# Fitting a helical minibinder to a DUF2917 protein

The surface this binder covers is a set of β-strands and their adjoining loops, with aliphatic, aromatic and charged side chains lying close together. It belongs to our target, a DUF2917 domain-containing protein from Undibacterium.

Target sequence: MKKINAKDSFILQAGEVISASADIVLKLSIDCGRVWVTQEGDEYDYWLQAGETLVLQPLRHIVIEADGEFSRVDLLPCPMNERTPTSGNPRGQLAAA

The starting minibinder, 75 residues long: SPALLEALRRAANSGDEELFEAFADAVLGSPSPRAALRELREEAQGEGDPRLRLMMRSYVHRAYVEYADREQAAQ

In silico complex, binder last:
Amino acid sequence: MKKINAKDSFILQAGEVISASADIVLKLSIDCGRVWVTQEGDEYDYWLQAGETLVLQPLRHIVIEADGEFSRVDLLPCPMNERTPTSGNPRGQLAAA
Amino acid sequence: SPALLEALRRAANSGDEELFEAFADAVLGSPSPRAALRELREEAQGEGDPRLRLMMRSYVHRAYVEYADREQAAQ
């Protein structure tokens, strides 16, 4: 389990998977590639492409998987007005069921 | 795999940690654990009981975390 922090960046090779958790609310941002993200307690999985983001809640187990191609992701500080306690992707970024 | 899905359902329905560990060992010992976990996640969405569905998703997630941790440790 990797501890993730603001201003961290990760590179994932095609098909690579990592497990992570944060102590604070973070915003996961996809720089390139495409990742599949699961967050403990969320009702849906998230497919994220370059330019898309997901708010990560603290103290939850998160899994990030690169989807068949090289991917780079960034962890950003999350503005206070975006730190909702409910799960979900802003603006409808939902995994297919 | 129908057998893995049934093992998952049994563990989630009972809350028995030994059943979960048996499920996790079976899926992580399969030929392609990552693919199996993705499929189980999708198959769990077909469960009609919302409480059981939530528990099944949680257990698949726990197993996926374990898989990811093992991959990182094998580095």
């Amino acid at each position: 389990m990797k501890k993730i922090n603001a201003k961290d960046s990760f590179i994932l090779q095609a098909g690579e998977v990592i497990s992570a958790s944060a102590d604070i609310v973070l915003k996961l941002s996809i720089d390139c590639g495409r990742v599949w993200v699961t967050q403990e307690g969320d009702e849906y999985d998230y497919w994220l492409q370059a330019g898309e983001t997901l708010v990560l809640q603290p103290l939850r187990h998160i899994v990030i998987e690169a989807d068949g191609e090289f991917s780079r992701v960034d962890l950003l500080p999350c503005p206070m007005n975006e730190r909702t306690p409910t799960s979900g992707n802003p603006r409808g970024q939902l995994a297919a069921a | 795999s129908p057998a893995l899905l049934e093992a998952l359902r049994r563990a989630a329905n009972s809350g028995d940690e030994e059943l979960f560990e048996a499920f996790a060992d079976a899926v992580l010992g399969s030929p392609s654990p990552r693919a199996a976990l993705r499929e189980l996640r999708e198959e769990a969405q077909g469960e009609g009981d919302p409480r059981l569905r939530l528990m099944m998703r949680s257990y698949v997630h726990r197993a996926y975390v374990e898989y990811a941790d093992r991959e990182q440790a094998a580095q």

All structures and outcomes here are computed predictions, and none has been tested experimentally. Each step makes replacements in the template, meaning the best design so far. Replacements always refer to the binder, and target residues are marked as such.

## Step 1: Q45S

Q45S leaves the predicted stability of the complex about unchanged. Serine shortens a polar side chain in helix 3, but neither this variant nor the starting design docks reliably enough to read contacts. The template stays.

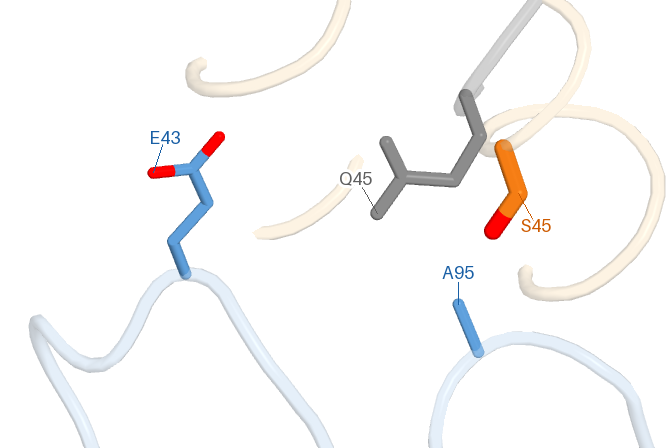
Q45S, with the old side chain gray, the new one orange, and target E43 and A95 blue. Here and below, any dashes link polar atoms that lie close in one sampled model; the description keeps to bonds found in a majority of the models.

## Step 2: A68L and D69L

A68L with D69L seems to hurt predicted binding. The leucines make helix 4 more hydrophobic without settling the binder's position, so contacts cannot explain the loss. Both are dropped.

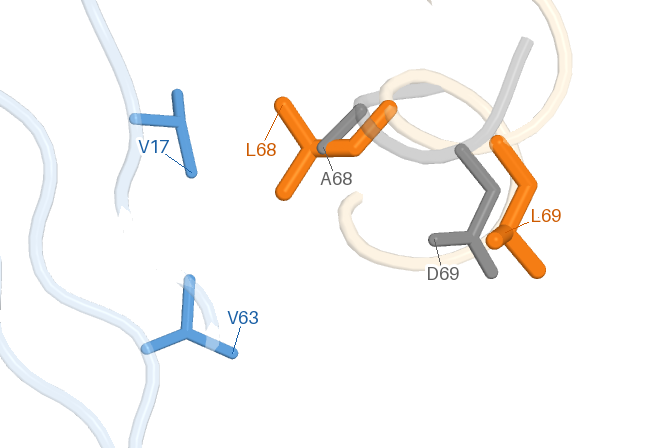
A68L and D69L near target V17 and V63, with the old binder overlaid on the new pose.

## Step 3: R41Y and D69Y

R41Y with D69Y is predicted to reduce affinity. Aromatic rings replace charges on helices 3 and 4, the binding mode remains uncertain, and the template stands.

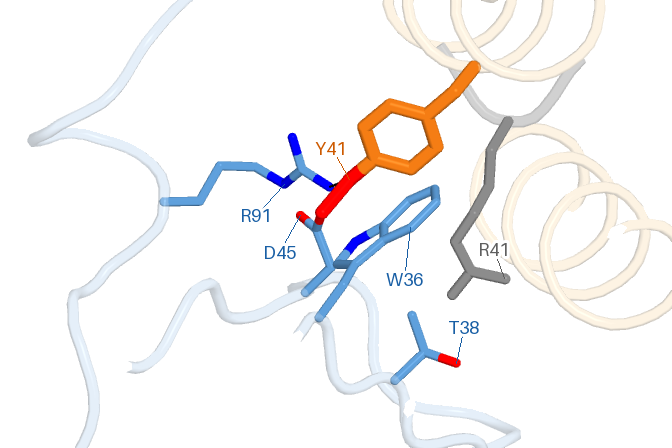
R41Y near target W36, T38, D45 and R91.

## Step 4: R38K, R41A and Q45H

According to the prediction, the R38K, R41A and Q45H variant binds worse than the template. Helix 3 gives up two arginines, but without a dependable complex we cannot assign a cause. None is kept.

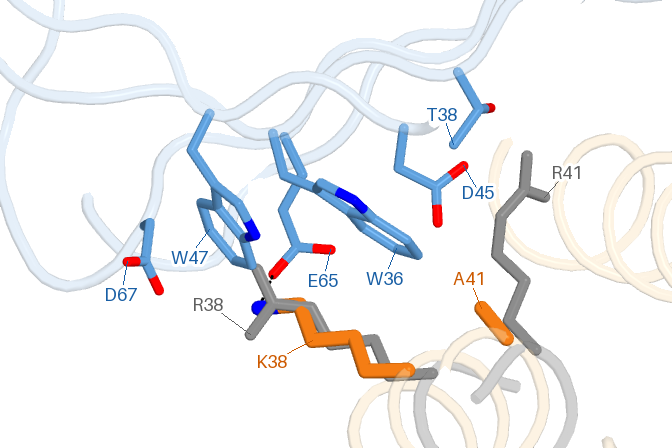
R38K and R41A near target W36, W47 and E65.

## Step 5: R41K, Y67M and D69L

R41K, Y67M and D69L loosen the binder's modelled hold. Position 41 stays positive while helix 4 loses a ring and a carboxylate. Docking is still unresolved, and we keep the starting design.

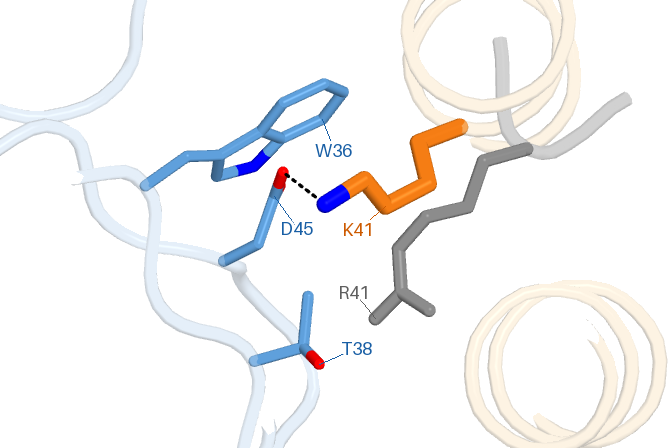
R41K near target W36, T38 and D45.

## Step 6: R34L

With R34L, the binder is expected to bind more strongly. A well-defined complex now appears, in which L34 on helix 3 rests against target V17. Leucine plausibly suits this nonpolar strand residue better than a charged arginine does. The variant becomes the template.

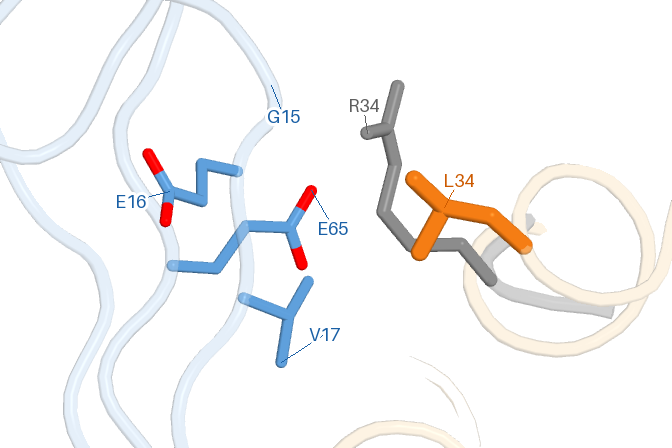
R34L near target G15, E16, V17 and E65.

## Step 7: R41H and D69N

R41H with D69N greatly destabilizes the predicted complex. In the template, binder R41 lies against target W36 and W47 and forms a salt bridge with target E65. Binder D69 hydrogen-bonds to the target's S19 and M1 backbone. The variant has no reliable placement, perhaps because the shorter, mostly neutral histidine cannot supply arginine's reach and charge, though N69 may contribute. Both are dropped.

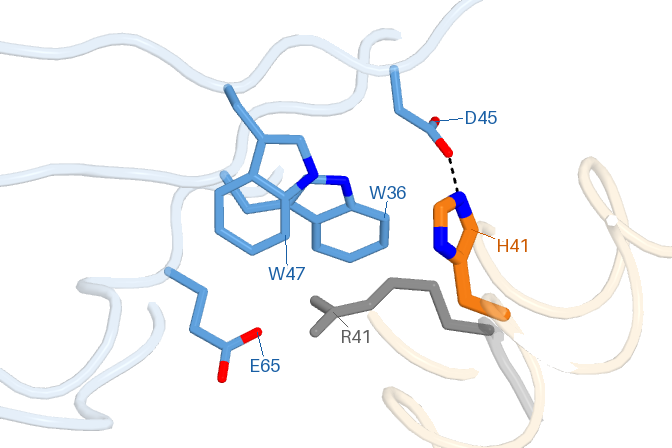
R41H near target W36, D45, W47 and E65.

## Step 8: R38E, R57Q and Y64I

R38E, R57Q and Y64I seem to hurt predicted binding badly, leaving the docking uncertain. Binder R38 normally pairs with target E65, which a glutamate would probably repel. Binder R57 hydrogen-bonds to the backbone of target E43 and Y44. Binder Y64 covers target V17, W36 and V63 while hydrogen-bonding to target E65, a bond isoleucine's side chain cannot make. Any of these could matter, and the template stays.

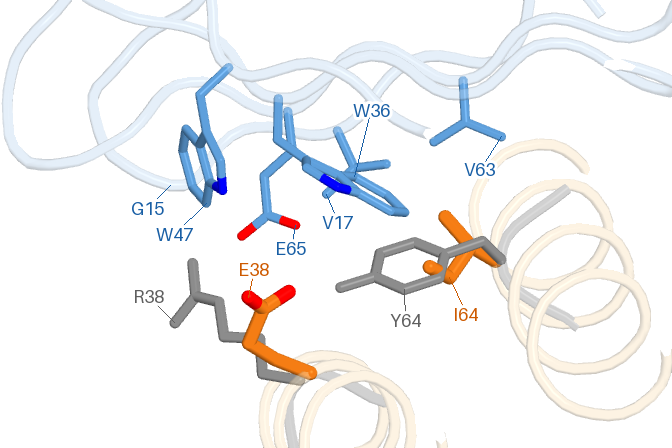
Y64I and R38E near target V17, W36, V63 and E65, overlaid on the template's pose.

## Step 9: R41L and Y64S

R41L with Y64S sharply reduces computed affinity, and no clear binding mode survives. Leucine cannot form a salt bridge with target E65, and serine is probably too small to cover the target's V17, W36 and V63. Neither is retained.

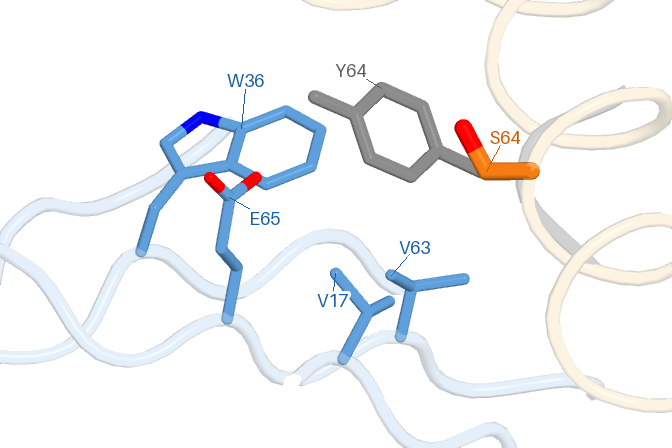
Y64S near target V17, W36, V63 and E65, overlaid on the template's pose.

## Step 10: L34F, R57P and Q72K

The L34F, R57P and Q72K variant is predicted to bind far worse than the template and cannot be placed reliably. The old residues contact target V17, the target's E43–Y44 loop and target S19, respectively. Proline cannot donate arginine's hydrogen bonds and may distort helix 4, but its effect is not isolated. The template stands.

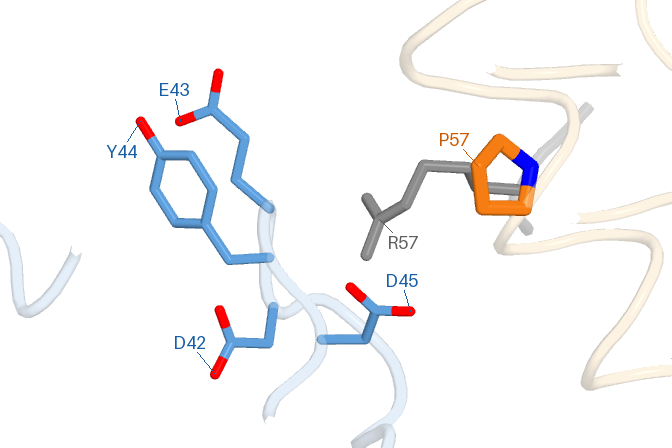
R57P near target D42, E43, Y44 and D45, overlaid on the template's pose.

## Step 11: Q45Y and L54R

Q45Y and L54R make the modelled hold much tighter. Binder Q45 only grazes target D45 and A97, whereas Y45 settles against target W36, Y44 and D45. At binder position 54, simple contact with target E43 becomes a salt bridge.

Elsewhere, binder H61 gains a hydrogen bond to target T38, while binder R57 releases target Y44 and binder Q72 loses its bond to target S19. A broad ring beside aromatics and a positive charge beside an acid both make chemical sense, but this step cannot separate them. Both enter the template.

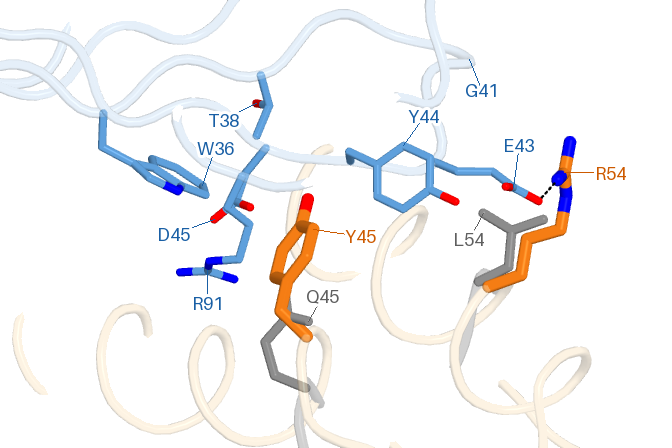
Q45Y and L54R near target W36, E43, Y44 and D45.

## Step 12: Y45Q and Q72E

Y45Q with Q72E strongly destabilizes the computed complex. Glutamine merely brushes target D45, giving up the ring's packing. Binder E72 keeps the hydrogen bond to the target's M1 backbone and adds packing there, so the missing ring is the likelier cause. We keep the template.

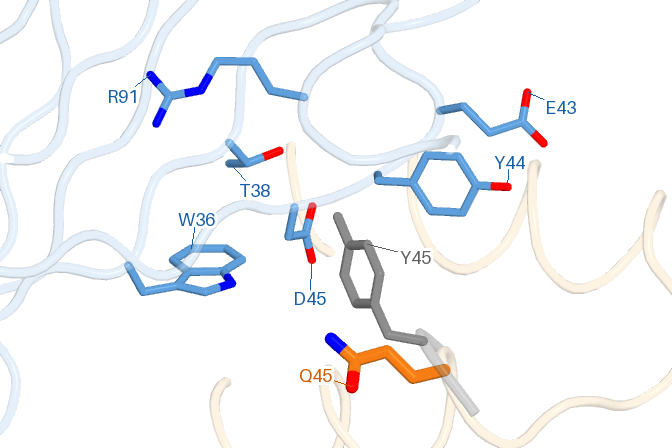
Y45Q near target W36, Y44 and D45.

## Step 13: Y45Q, G46R and Q72E

Y45Q, G46R and Q72E appear very harmful to predicted binding. The ring's contacts vanish again, and R46, in a binder loop, finds no lasting partner. Binder E72 gains a salt bridge to target K2 and binder R57 regains contact with target Y44, but these apparently cannot compensate. None is kept.

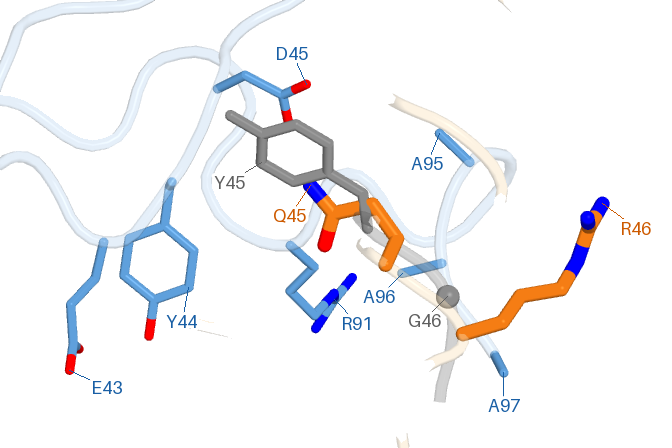
Y45Q and G46R near target E43, Y44, D45 and R91.

## Step 14: R41H and R54K

R41H with R54K lowers predicted affinity steeply, and the docking becomes uncertain. Lysine retains the charge that pairs with target E43, so suspicion falls on histidine, which removes the arginine spanning target W36, W47 and E65. That remains an inference. The template stays.

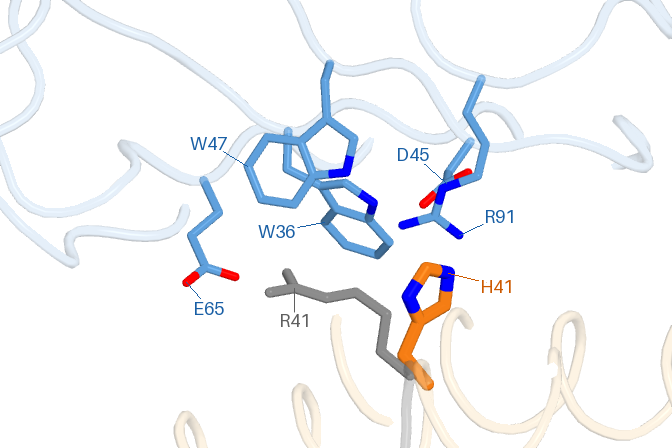
R41H near target W36, W47 and E65, overlaid on the template's pose.

## Step 15: R38Y and R57N

In the prediction, R38Y with R57N binds far worse than the template, with no settled position. Tyrosine lacks the charge to pair with target E65, and asparagine may be too short to reach the target's E43 backbone. Both are dropped.

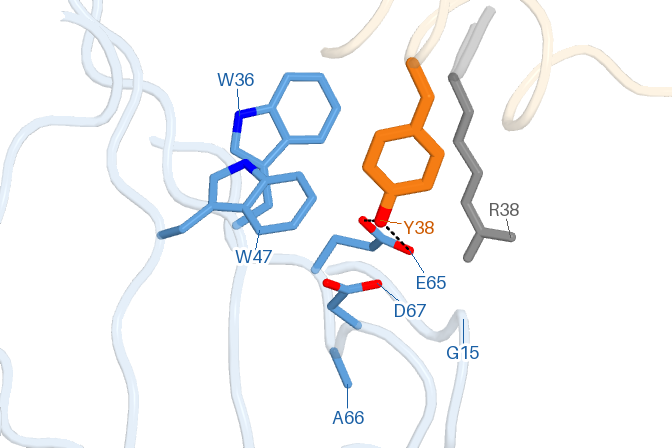
R38Y near target G15, W36, W47 and E65.

## Step 16: D16S, G29S and Q72E

D16S, G29S and Q72E tighten the predicted hold. Binder positions 16 and 29 make no persistent target contact before or after. Binder E72 keeps the backbone hydrogen bond to target M1, packs against that residue and adds a salt bridge to target K2. Meanwhile, binder L34 leaves target V17, and binder R54 loses its salt bridge to target E43. The new charge pair is a plausible explanation, although the serines could act indirectly. All three join the template.

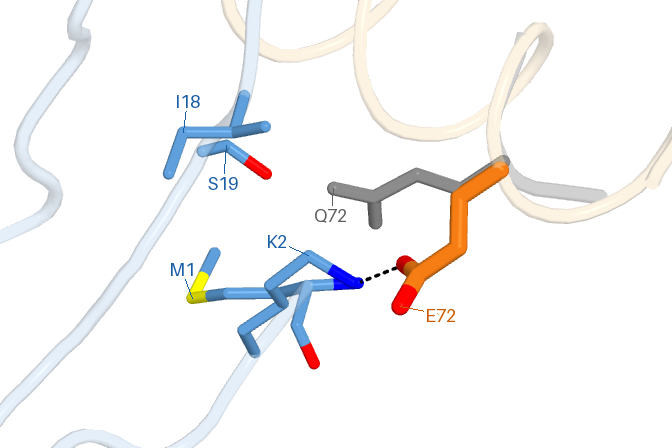
Q72E near target M1, K2, I18 and S19.

## Step 17: Y45Q

With Y45Q alone, the binder is expected to bind much less strongly. Packing against target W36 and D45 gives way to a hydrogen bond with that aspartate. Binder L34 regains target V17, and binder R57 picks up target D42 and Y44, yet the loss is large. This isolates the tyrosine's value and suggests that its broad ring is what glutamine cannot replace. Y45 stays.

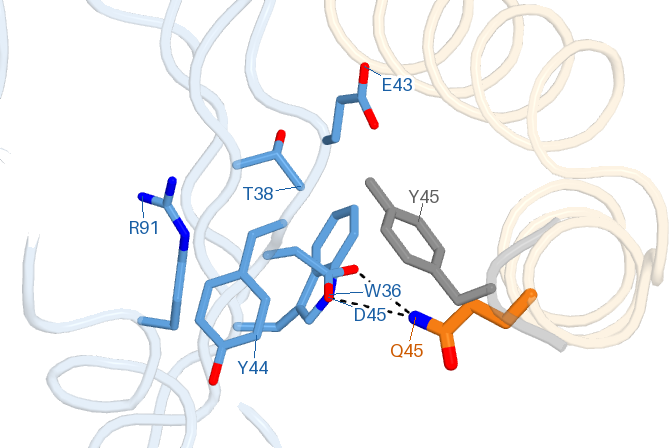
Y45Q near target W36, T38, Y44 and D45.

## Step 18: E6R, A7M and L40A

E6R, A7M and L40A destabilize the modelled complex. None of these positions steadily touches the target in either design, but binder Y45 trades its packing against target W36 for hydrogen bonds to target W36 and D45. Altered packing within the binder may be responsible, though the contacts do not establish this. The template stands.

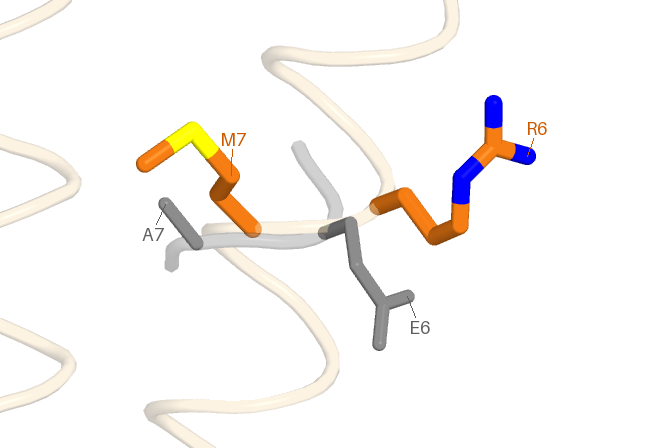
E6R and A7M, with no target residue close enough to be drawn.

## Step 19: R41K, A68M and E72Y

R41K, A68M and E72Y seem to damage predicted binding severely. Binder K41 keeps arginine's partners, but M68 loses target I18. Binder Y72 touches target M1 and K2 and bonds to the target's S19 backbone, giving up the salt bridge and the M1 hydrogen bond.

Nearby, binder Y67 leaves target V17 and binder D69 leaves target M1, although binder L34, R38 and R54 gain contacts. The bulkier side chains may unseat the end of helix 4. None is carried forward.

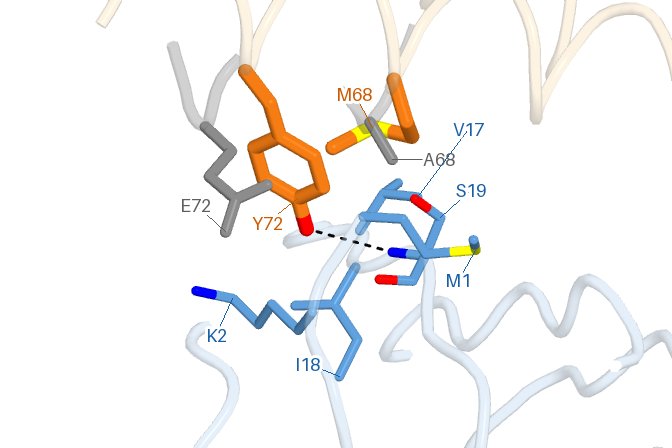
E72Y and A68M near target M1, K2, V17, I18 and S19.

## The resulting design

The best design comes from step 16. It carries D16S, G29S, R34L, Q45Y, L54R and Q72E, and is predicted to bind far better than the start, with a confidently modelled interface.

Final sequence: SPALLEALRRAANSGSEELFEAFADAVLSSPSPLAALRELREEAYGEGDPRLRRMMRSYVHRAYVEYADREEAAQ

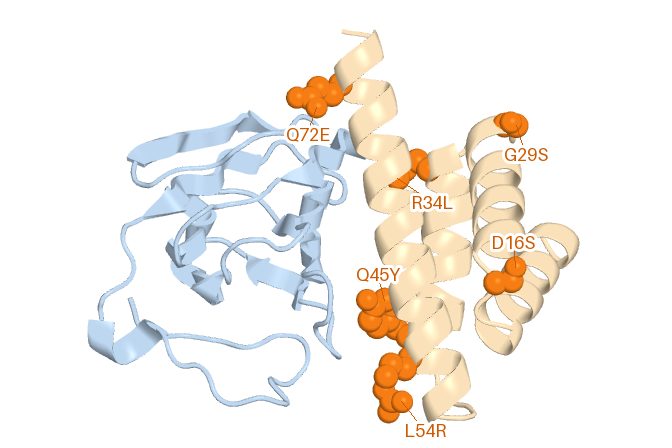
The whole final complex, with the target pale blue, the binder pale orange and side chains that differ from the start as orange spheres.

## What this target wants from a binder

On helix 3, the predictions favor leucine over arginine at 34, ultimately beside target G15, and tyrosine at 45, against target W36 and D45. Single replacements support both choices. They also favor arginines at 38 and 41 to pair with target E65, with R41 lying against the target's W36 and W47, although that evidence comes from combined replacements.

On helix 4, the favored design reaches the target's E43 backbone with R57 and covers target V17, W36 and V63 with the aromatic Y64. Binder H61 bonds to target T38 and binder V65 touches target H61, but neither is varied here. A small A68 fits against target V17 to S19, while the acidic D69 and E72 engage the target's N-terminus.

The predictions argue against losing the ring at 45, and against combinations that remove the arginines at 38, 41 or 57, shrink Y64, or put bulky residues at 68 and 72. They favor keeping aromatic packing over the target's strands, flanked by complementary charges.